The target is a thioredoxin from an unclassified Bacteroidota bacterium.

Target sequence: MKKFYAILLYLLFSGTIFTIQAQDVQQLKDKQEVSTEKVKVYYFHNERRCATCNAVEEVTRSALNEYYPEQLKAGTVTFQSLNIEEDVNEALTKELRISGQTLLIIKDGKKKDLTNDAFMYARSSPEKLMEKIHKTIGTI

Starting binder sequence: GEDIYYFYYLLYYFLNNSFKYPNAEDFEEVKKELKEIVKEMSDEQFDEVMEQFQEMYEENRDDPEKDRIFTYMMSYFA

Modelled complex:
């Protein structure tokens, strides 16, 4: 038996498997992107803002721009930075039971409050906060 | 001037009692007074106070009860 035929057959078979694997990865990616439809991200802040408050907003915008640029453009992910002391926001803050500065993610009526993570990581470990926002949107 | 020392006194009083009695209703007047003092601060005083408060938060974040109380204070004042 000639070893060269066995090697050629193995390479042809491996090439076929590789093509199927690449296609499967693309299909999984597409399914994950569908699961993020219609996400509302709010940062409720006081009128007077400190360095930590400004950092929370900046890092949150960075996370959404990094992970959801197309969804932001399409409006299926939205971000609003809202002053809780303005009368125009009173109806929303009452509905959502907001009593102070809050980073909130809402998807399919489910709410996740990230305020503790935001204050903890926005200045010291902004990439940790970005990853937490991304994970929350993907799993909520 | 003198108002910043009064602010730290009230903050210390609030934090000590909030750690001990986190649901005590009689702290609402202290919280309201702290918020009024914060409103009267200059931008420089506010930035200094919030930096000191952030430092206290980072030093105490390994204690879950203190972490909750400091998160509440950041939410309310910052």

All structures and outcomes here are computed, and none is confirmed by experiment.

## Trial 1: Phe46 and Tyr76

Changing binder phenylalanine 46 to asparagine and tyrosine 76 to leucine probably brings a large loss in predicted affinity against the starting design, the initial baseline. Phe46 lies in helix 3 against target Arg48, Arg49 and Cys50, while the backbone of Tyr76, in helix 4, hydrogen bonds to target Asn46. The variant has no reliable pose, possibly because small, polar asparagine cannot replace the ring.

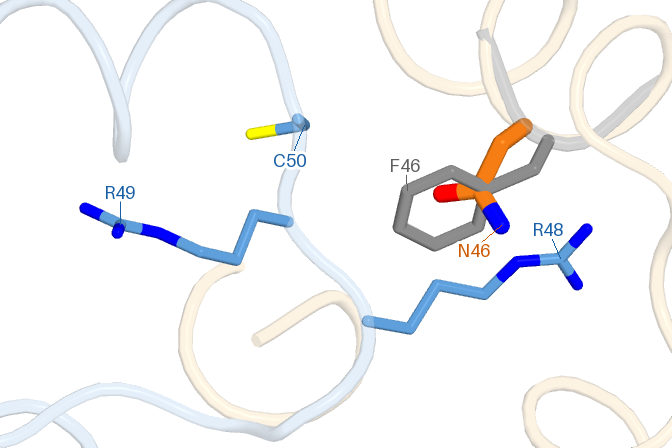
Phenylalanine 46 to asparagine, overlaid on the baseline pose near target Arg48, Arg49 and Cys50, with the old side chain gray, the new one orange and target residues blue. Throughout, dashed lines are the polar contacts of just the one model drawn; the text counts only contacts that most of the models share.

## Trial 2: Arg68 and Ser75

With arginine 68 to lysine and serine 75 to tyrosine, both in helix 4, we expect much stronger binding than the baseline's. Position 68 makes no persistent target contact with either side chain. Tyr75 keeps serine's backbone pairing with target Gln101 and gives up its packing on Phe119, but now lies along the target's Ser99 to Gln101 loop, hydrogen bonding to the backbone of Ser99 and Gly100. A flat ring with a hydroxyl suits such exposed backbone and plausibly explains the gain, although it is not tested alone.

The pose shifts, adding a salt bridge from binder Lys39 to target Glu85, while binder Asp67 and Thr71 lose interactions with target Asn116. Both substitutions enter the baseline.

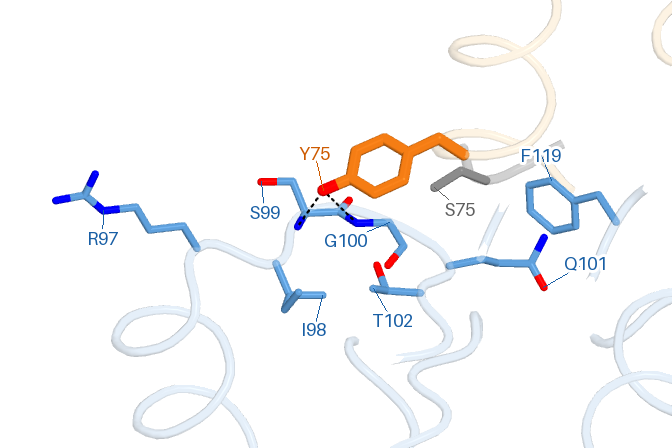
Serine 75 to tyrosine, with target Arg97 to Thr102 and Phe119.

## Trial 3: Glu40 and Met74

Versus the baseline, glutamate 40 to tyrosine with methionine 74 to leucine is predicted to bind much worse. Position 40, in helix 2, loses a marginal contact with target Arg48. In helix 4, Leu74 retains methionine's packing on target Phe119 and backbone hydrogen bond to Gln101. However, the pose moves, breaking the Lys39 salt bridge and a hydrogen bond from binder Tyr57 to target Asn116. Branched leucine may fit less easily than flexible methionine.

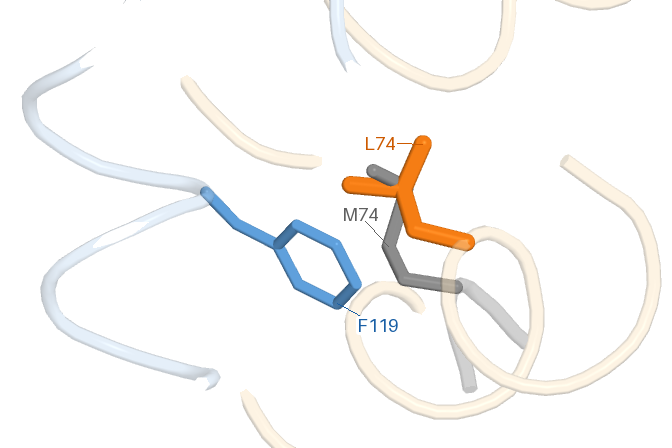
Methionine 74 to leucine, beside target Phe119.

## Trial 4: Asp43 and Glu58

Introducing aspartate 43 to lysine and glutamate 58 to arginine into helix 3 sharply decreases predicted affinity. Asp43 forms a salt bridge with target Arg48, which Lys43 only grazes. Position 58 loses a faint contact with target Met120, and the pose shifts. Placing a positive charge beside Arg48 is the likeliest cause.

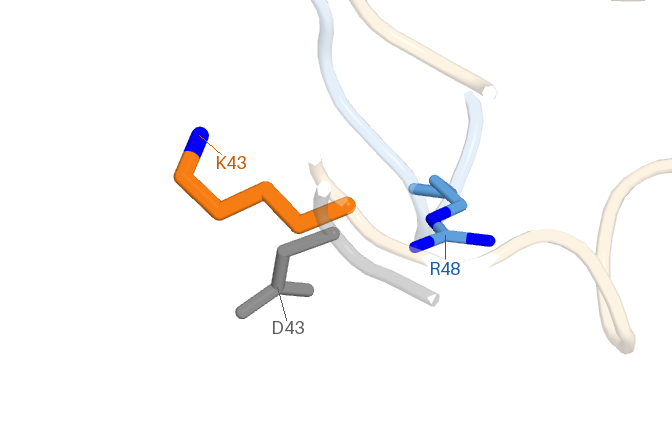
Aspartate 43 to lysine, beside target Arg48.

## Trial 5: Phe46 and Met74

Our reading of phenylalanine 46 to histidine with methionine 74 to arginine is a large loss in predicted affinity. No dependable pose emerges. Histidine offers a smaller, more polar ring to target Arg48 through Cys50, and arginine brings charge where methionine meets target Phe119. Either could undermine hydrophobic packing.

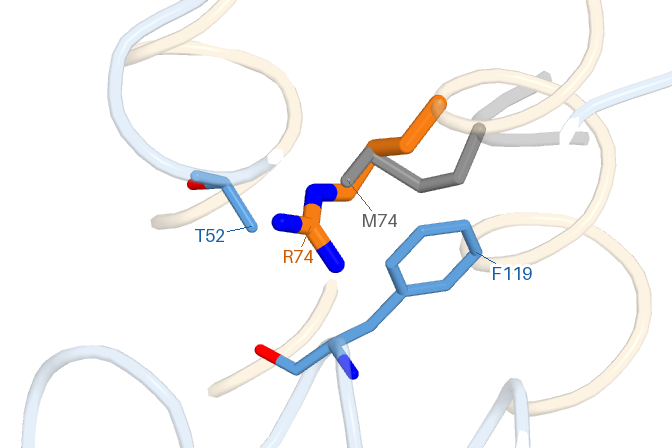
Methionine 74 to arginine, overlaid on the baseline pose near target Thr52 and Phe119.

## Trial 6: Met50 and Met74

For methionine 50 to valine with methionine 74 to glutamate, we expect far weaker binding than the baseline's. The binder's placement becomes uncertain. Met50, in helix 3, rests on target Cys50, which valine may be too short to reach. Glutamate would set a carboxylate against target Phe119, a poor partner for negative charge.

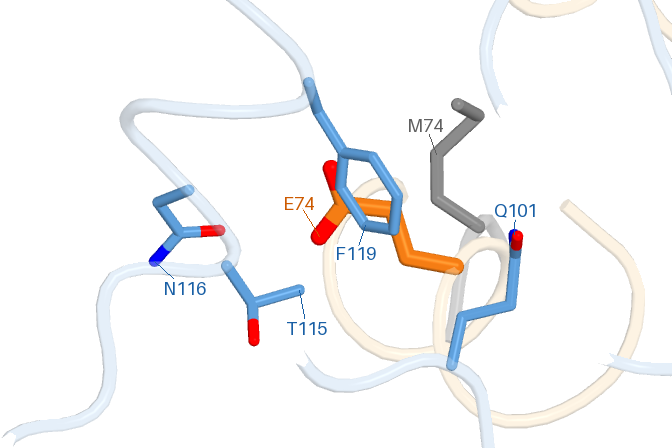
Methionine 74 to glutamate, overlaid on the baseline pose near target Gln101, Thr115, Asn116 and Phe119.

## Trial 7: Lys35 and Met74

Against the baseline, lysine 35 to leucine with methionine 74 to phenylalanine is predicted to bind much worse. Position 35, in helix 2, loses a glancing contact with target Ser99. Phe74 keeps methionine's contacts and adds packing on target Thr52. Despite some other new packing, binder Gln54 and Tyr57 lose hydrogen bonds to target Phe119 and Asn116, respectively. The rigid ring may gain its contact at its neighbors' expense.

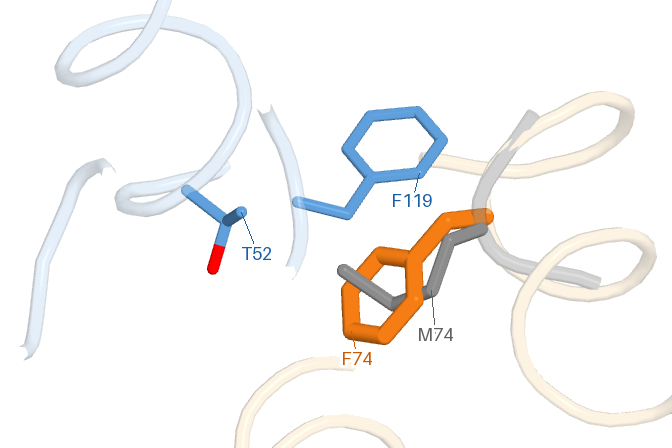
Methionine 74 to phenylalanine near target Thr52 and Phe119, with the old binder overlaid on the new pose.

## Trial 8: Gln54 and Ala78

Introducing glutamine 54 to arginine and alanine 78 to histidine greatly lowers predicted affinity. The model cannot place this variant reliably. Gln54, in helix 3, hydrogen bonds to target Thr52 and the Phe119 backbone, a spacing that longer arginine may not match. The terminal Ala78 skims target Asn46, Arg48, Cys50 and Gln101, where a ring could be crowded.

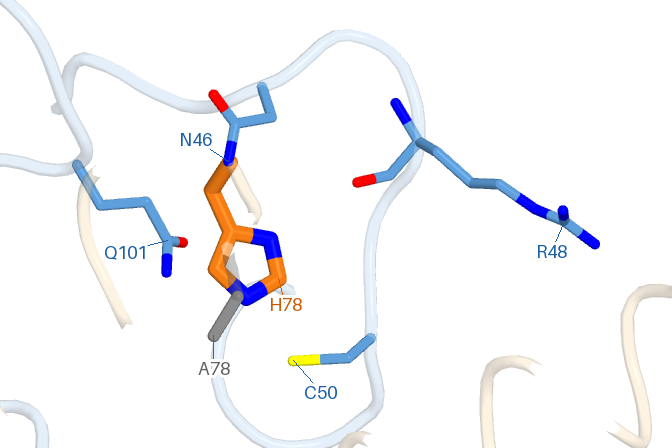
Alanine 78 to histidine, overlaid on the baseline pose near target Asn46, Arg48, Cys50 and Gln101.

## Trial 9: Gln54 and Met74

Glutamine 54 to asparagine with methionine 74 to asparagine probably means a steep loss in predicted affinity. The pose is unresolved. Asn54 keeps the amide but may be too short to link target Thr52 and Phe119, and Asn74 offers Phe119 little hydrophobic surface.

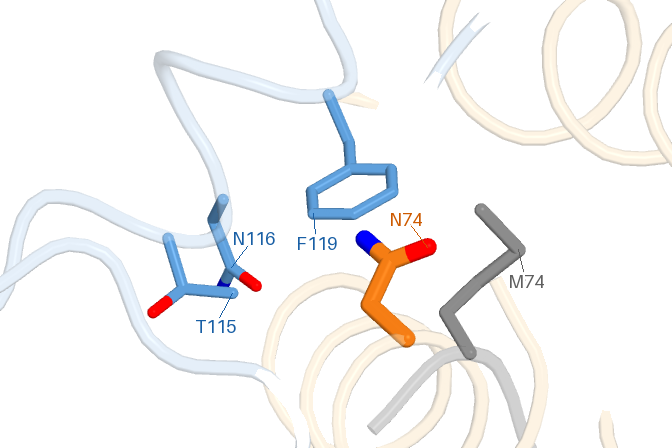
Methionine 74 to asparagine, near target Thr115, Asn116 and Phe119.

## Trial 10: Met41 and Phe46

With methionine 41 to aspartate and phenylalanine 46 to aspartate, we expect binding far below the baseline's. There is no trustworthy pose. Met41, in the loop before helix 3, hydrogen bonds to target Arg48 through its backbone, so a new side chain need not help. Although target Arg48 and Arg49 are positive, added acids apparently cannot compensate for the lost Phe46 packing.

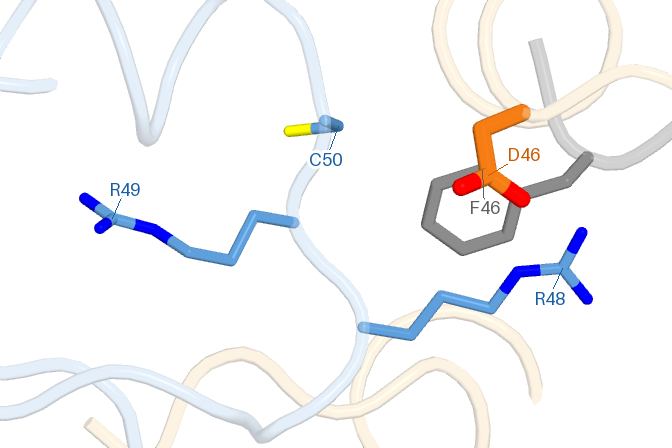
Phenylalanine 46 to aspartate, overlaid on the baseline pose near target Arg48, Arg49 and Cys50.

## Trial 11: Arg61 and Tyr75

Relative to the baseline, arginine 61 to glutamate with tyrosine 75 to alanine is predicted to bind much worse. Loop residue 61 still packs on target Met120. Ala75 keeps its backbone pairing and packing with target Gln101 but loses Ser99 and Gly100. This supports a role for the tyrosine side chain, though the charge reversal may also contribute.

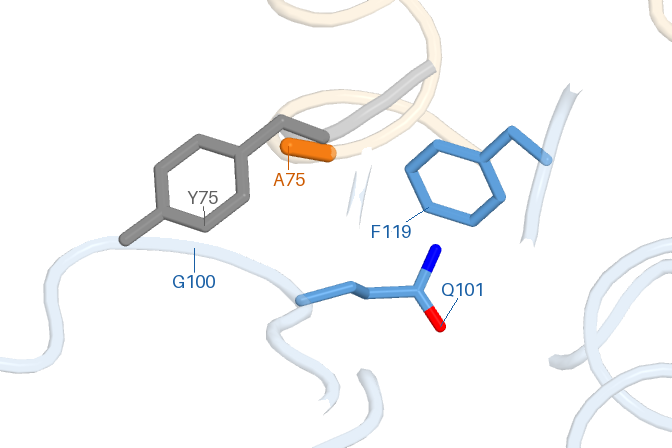
Tyrosine 75 to alanine near target Gly100, Gln101 and Phe119, with the old binder overlaid on the new pose.

## Trial 12: Phe46 and Ala78

Introducing phenylalanine 46 to tryptophan and alanine 78 to arginine strongly reduces predicted affinity. No credible pose remains. Tryptophan preserves aromatic character, but both substitutions add bulk beside target Arg48 and Cys50, suggesting limited room there.

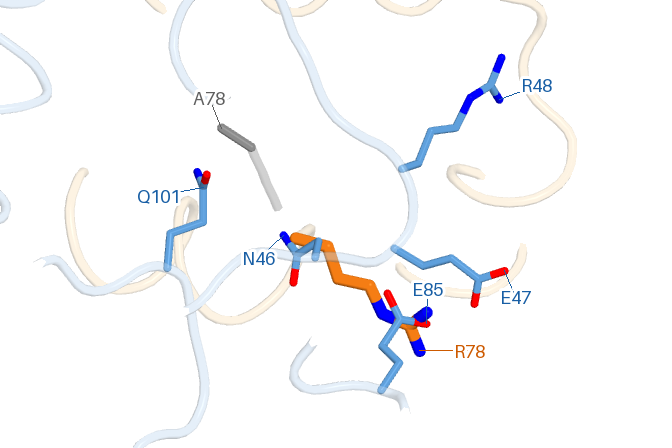
Alanine 78 to arginine, overlaid on the baseline pose near target Asn46, Glu47, Arg48, Glu85 and Gln101.

## Trial 13: Met41 and Gln54

We read methionine 41 to glutamate with glutamine 54 to leucine as a large loss in predicted affinity. The binder has no well-defined placement. Leucine cannot make glutamine's hydrogen bonds to target Thr52 and Phe119, and an acid at position 41 might disturb the binder loop that holds target Arg48.

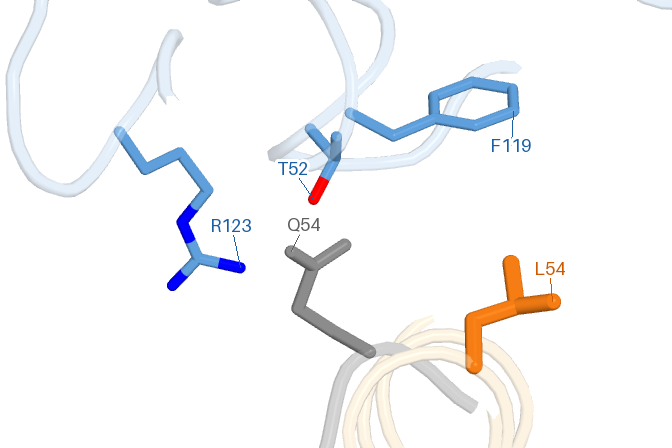
Glutamine 54 to leucine, overlaid on the baseline pose near target Thr52, Phe119 and Arg123.

## Trial 14: Tyr57 and Ala78

For tyrosine 57 to aspartate with alanine 78 to glycine, we expect much weaker binding than the baseline's. The pose is again uncertain. Tyr57, in helix 3, hydrogen bonds to target Asn116 and packs on Phe119 and Met120. Short, charged aspartate is unlikely to do both, which probably matters more than losing the light contacts of Ala78.

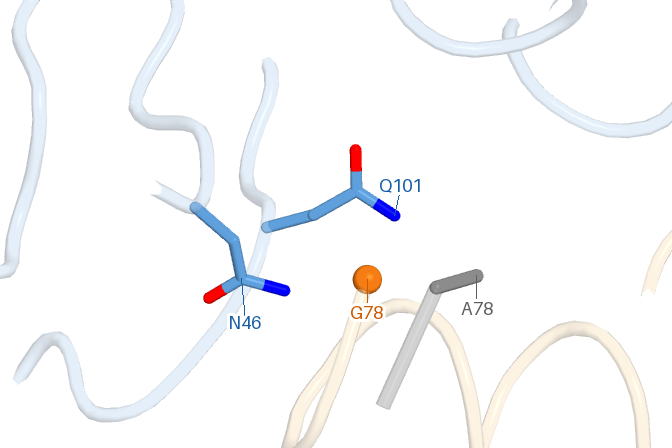
Alanine 78 to glycine, overlaid on the baseline pose near target Asn46 and Gln101.

## Trial 15: Glu51 and Arg61

Versus the baseline, glutamate 51 to tyrosine with arginine 61 to leucine is predicted to bind far worse. The model finds no convincing pose. Tyrosine cannot form the salt bridge that Glu51, in helix 3, makes with target Arg123. Leucine could in principle pack on target Met120 as Arg61 does, so the lost charge pair is the more obvious suspect.

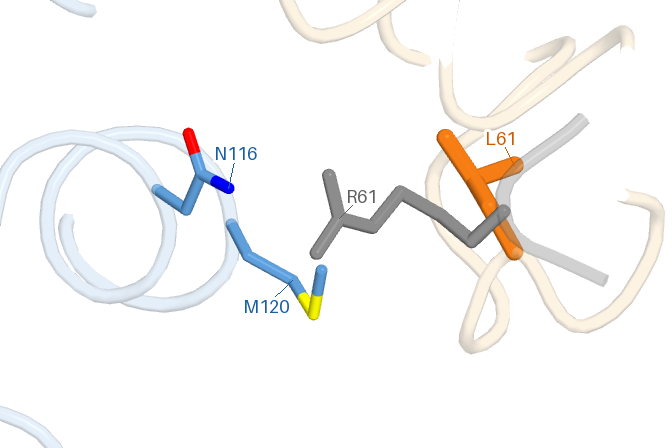
Arginine 61 to leucine, near target Asn116 and Met120.

## Trial 16: Tyr9 and Val38

Introducing tyrosine 9 to glutamate and valine 38 to leucine increases predicted affinity. Position 9, in helix 1, has no persistent target contact before or after. Leu38, in helix 2, keeps valine's backbone hydrogen bond to target Arg48. The pose shifts, and binder Tyr76 gains a backbone hydrogen bond to target Asn46. The substituted residues' contacts do not explain the gain, which may arise within the binder's fold. Both substitutions enter the baseline.

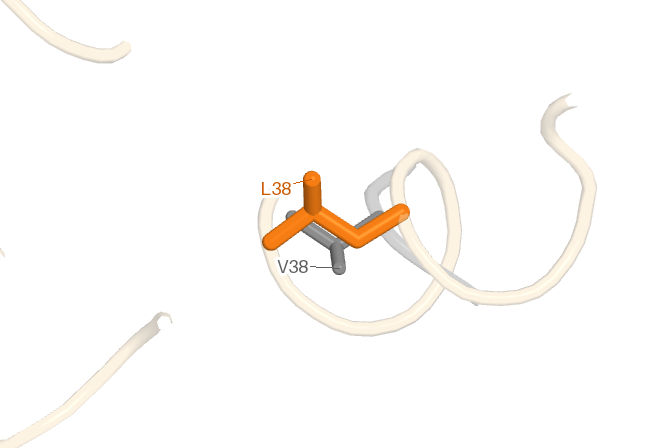
Valine 38 to leucine, with no target residue close enough to be drawn.

## Trial 17: Ile4 and Met74

Isoleucine 4 to leucine with methionine 74 to histidine probably brings a large loss in predicted affinity. Position 4, in helix 1, makes no stable target contact in either form. His74 preserves methionine's contacts, and binder Ala78 gains a backbone hydrogen bond to target Gln101, but binder Tyr57 no longer packs on target Phe119. As with leucine and phenylalanine at position 74, the replacement may unsettle Tyr57.

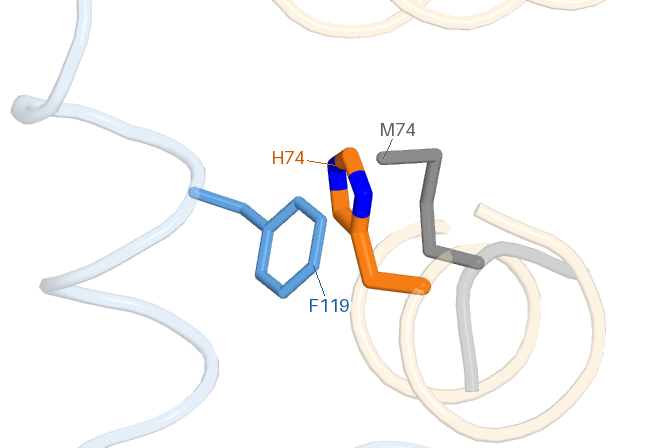
Methionine 74 to histidine, beside target Phe119.

## Final design and target preferences

The best design, from trial 16, carries tyrosine 9 to glutamate, valine 38 to leucine, arginine 68 to lysine and serine 75 to tyrosine. It has a confidently modelled interface and is predicted to bind much more strongly than the starting design.

Final binder sequence: GEDIYYFYELLYYFLNNSFKYPNAEDFEEVKKELKEILKEMSDEQFDEVMEQFQEMYEENRDDPEKDKIFTYMMYYFA

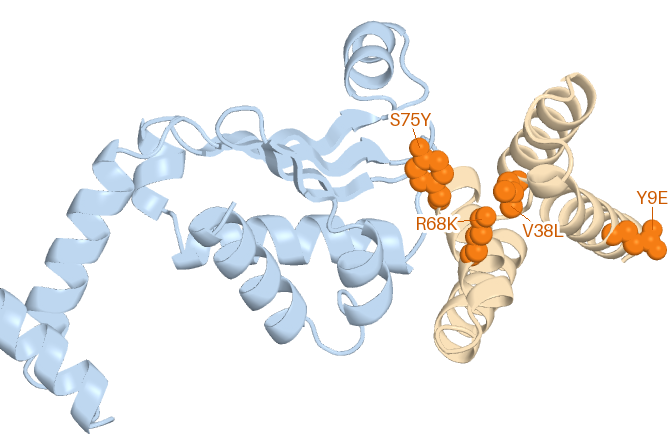
The final complex, with the target pale blue, the binder pale orange and side chains that differ from the start as orange spheres.

Because substitutions come in pairs, individual preferences remain inferences. Around target Arg48 to Cys50, the predictions favor phenylalanine at binder position 46, methionine at 50 and an acid at 43, with the backbone of residues 38, 39 and 41 holding Arg48. Near target Phe119, they favor flexible methionine at 74, tyrosine at 57 for both packing and hydrogen bonding, and glutamine at 54 to reach Thr52. Tyrosine at 75 suits the target's Ser99 to Gln101 loop, while binder Glu51 and Lys39 complement target Arg123 and Glu85.

The predictions argue against positive charge at binder position 43, acids at 41, extra bulk at 78 and shorter side chains at 54, 57 or 75. They also disfavor replacing Phe46 or Met74, even with other hydrophobic residues.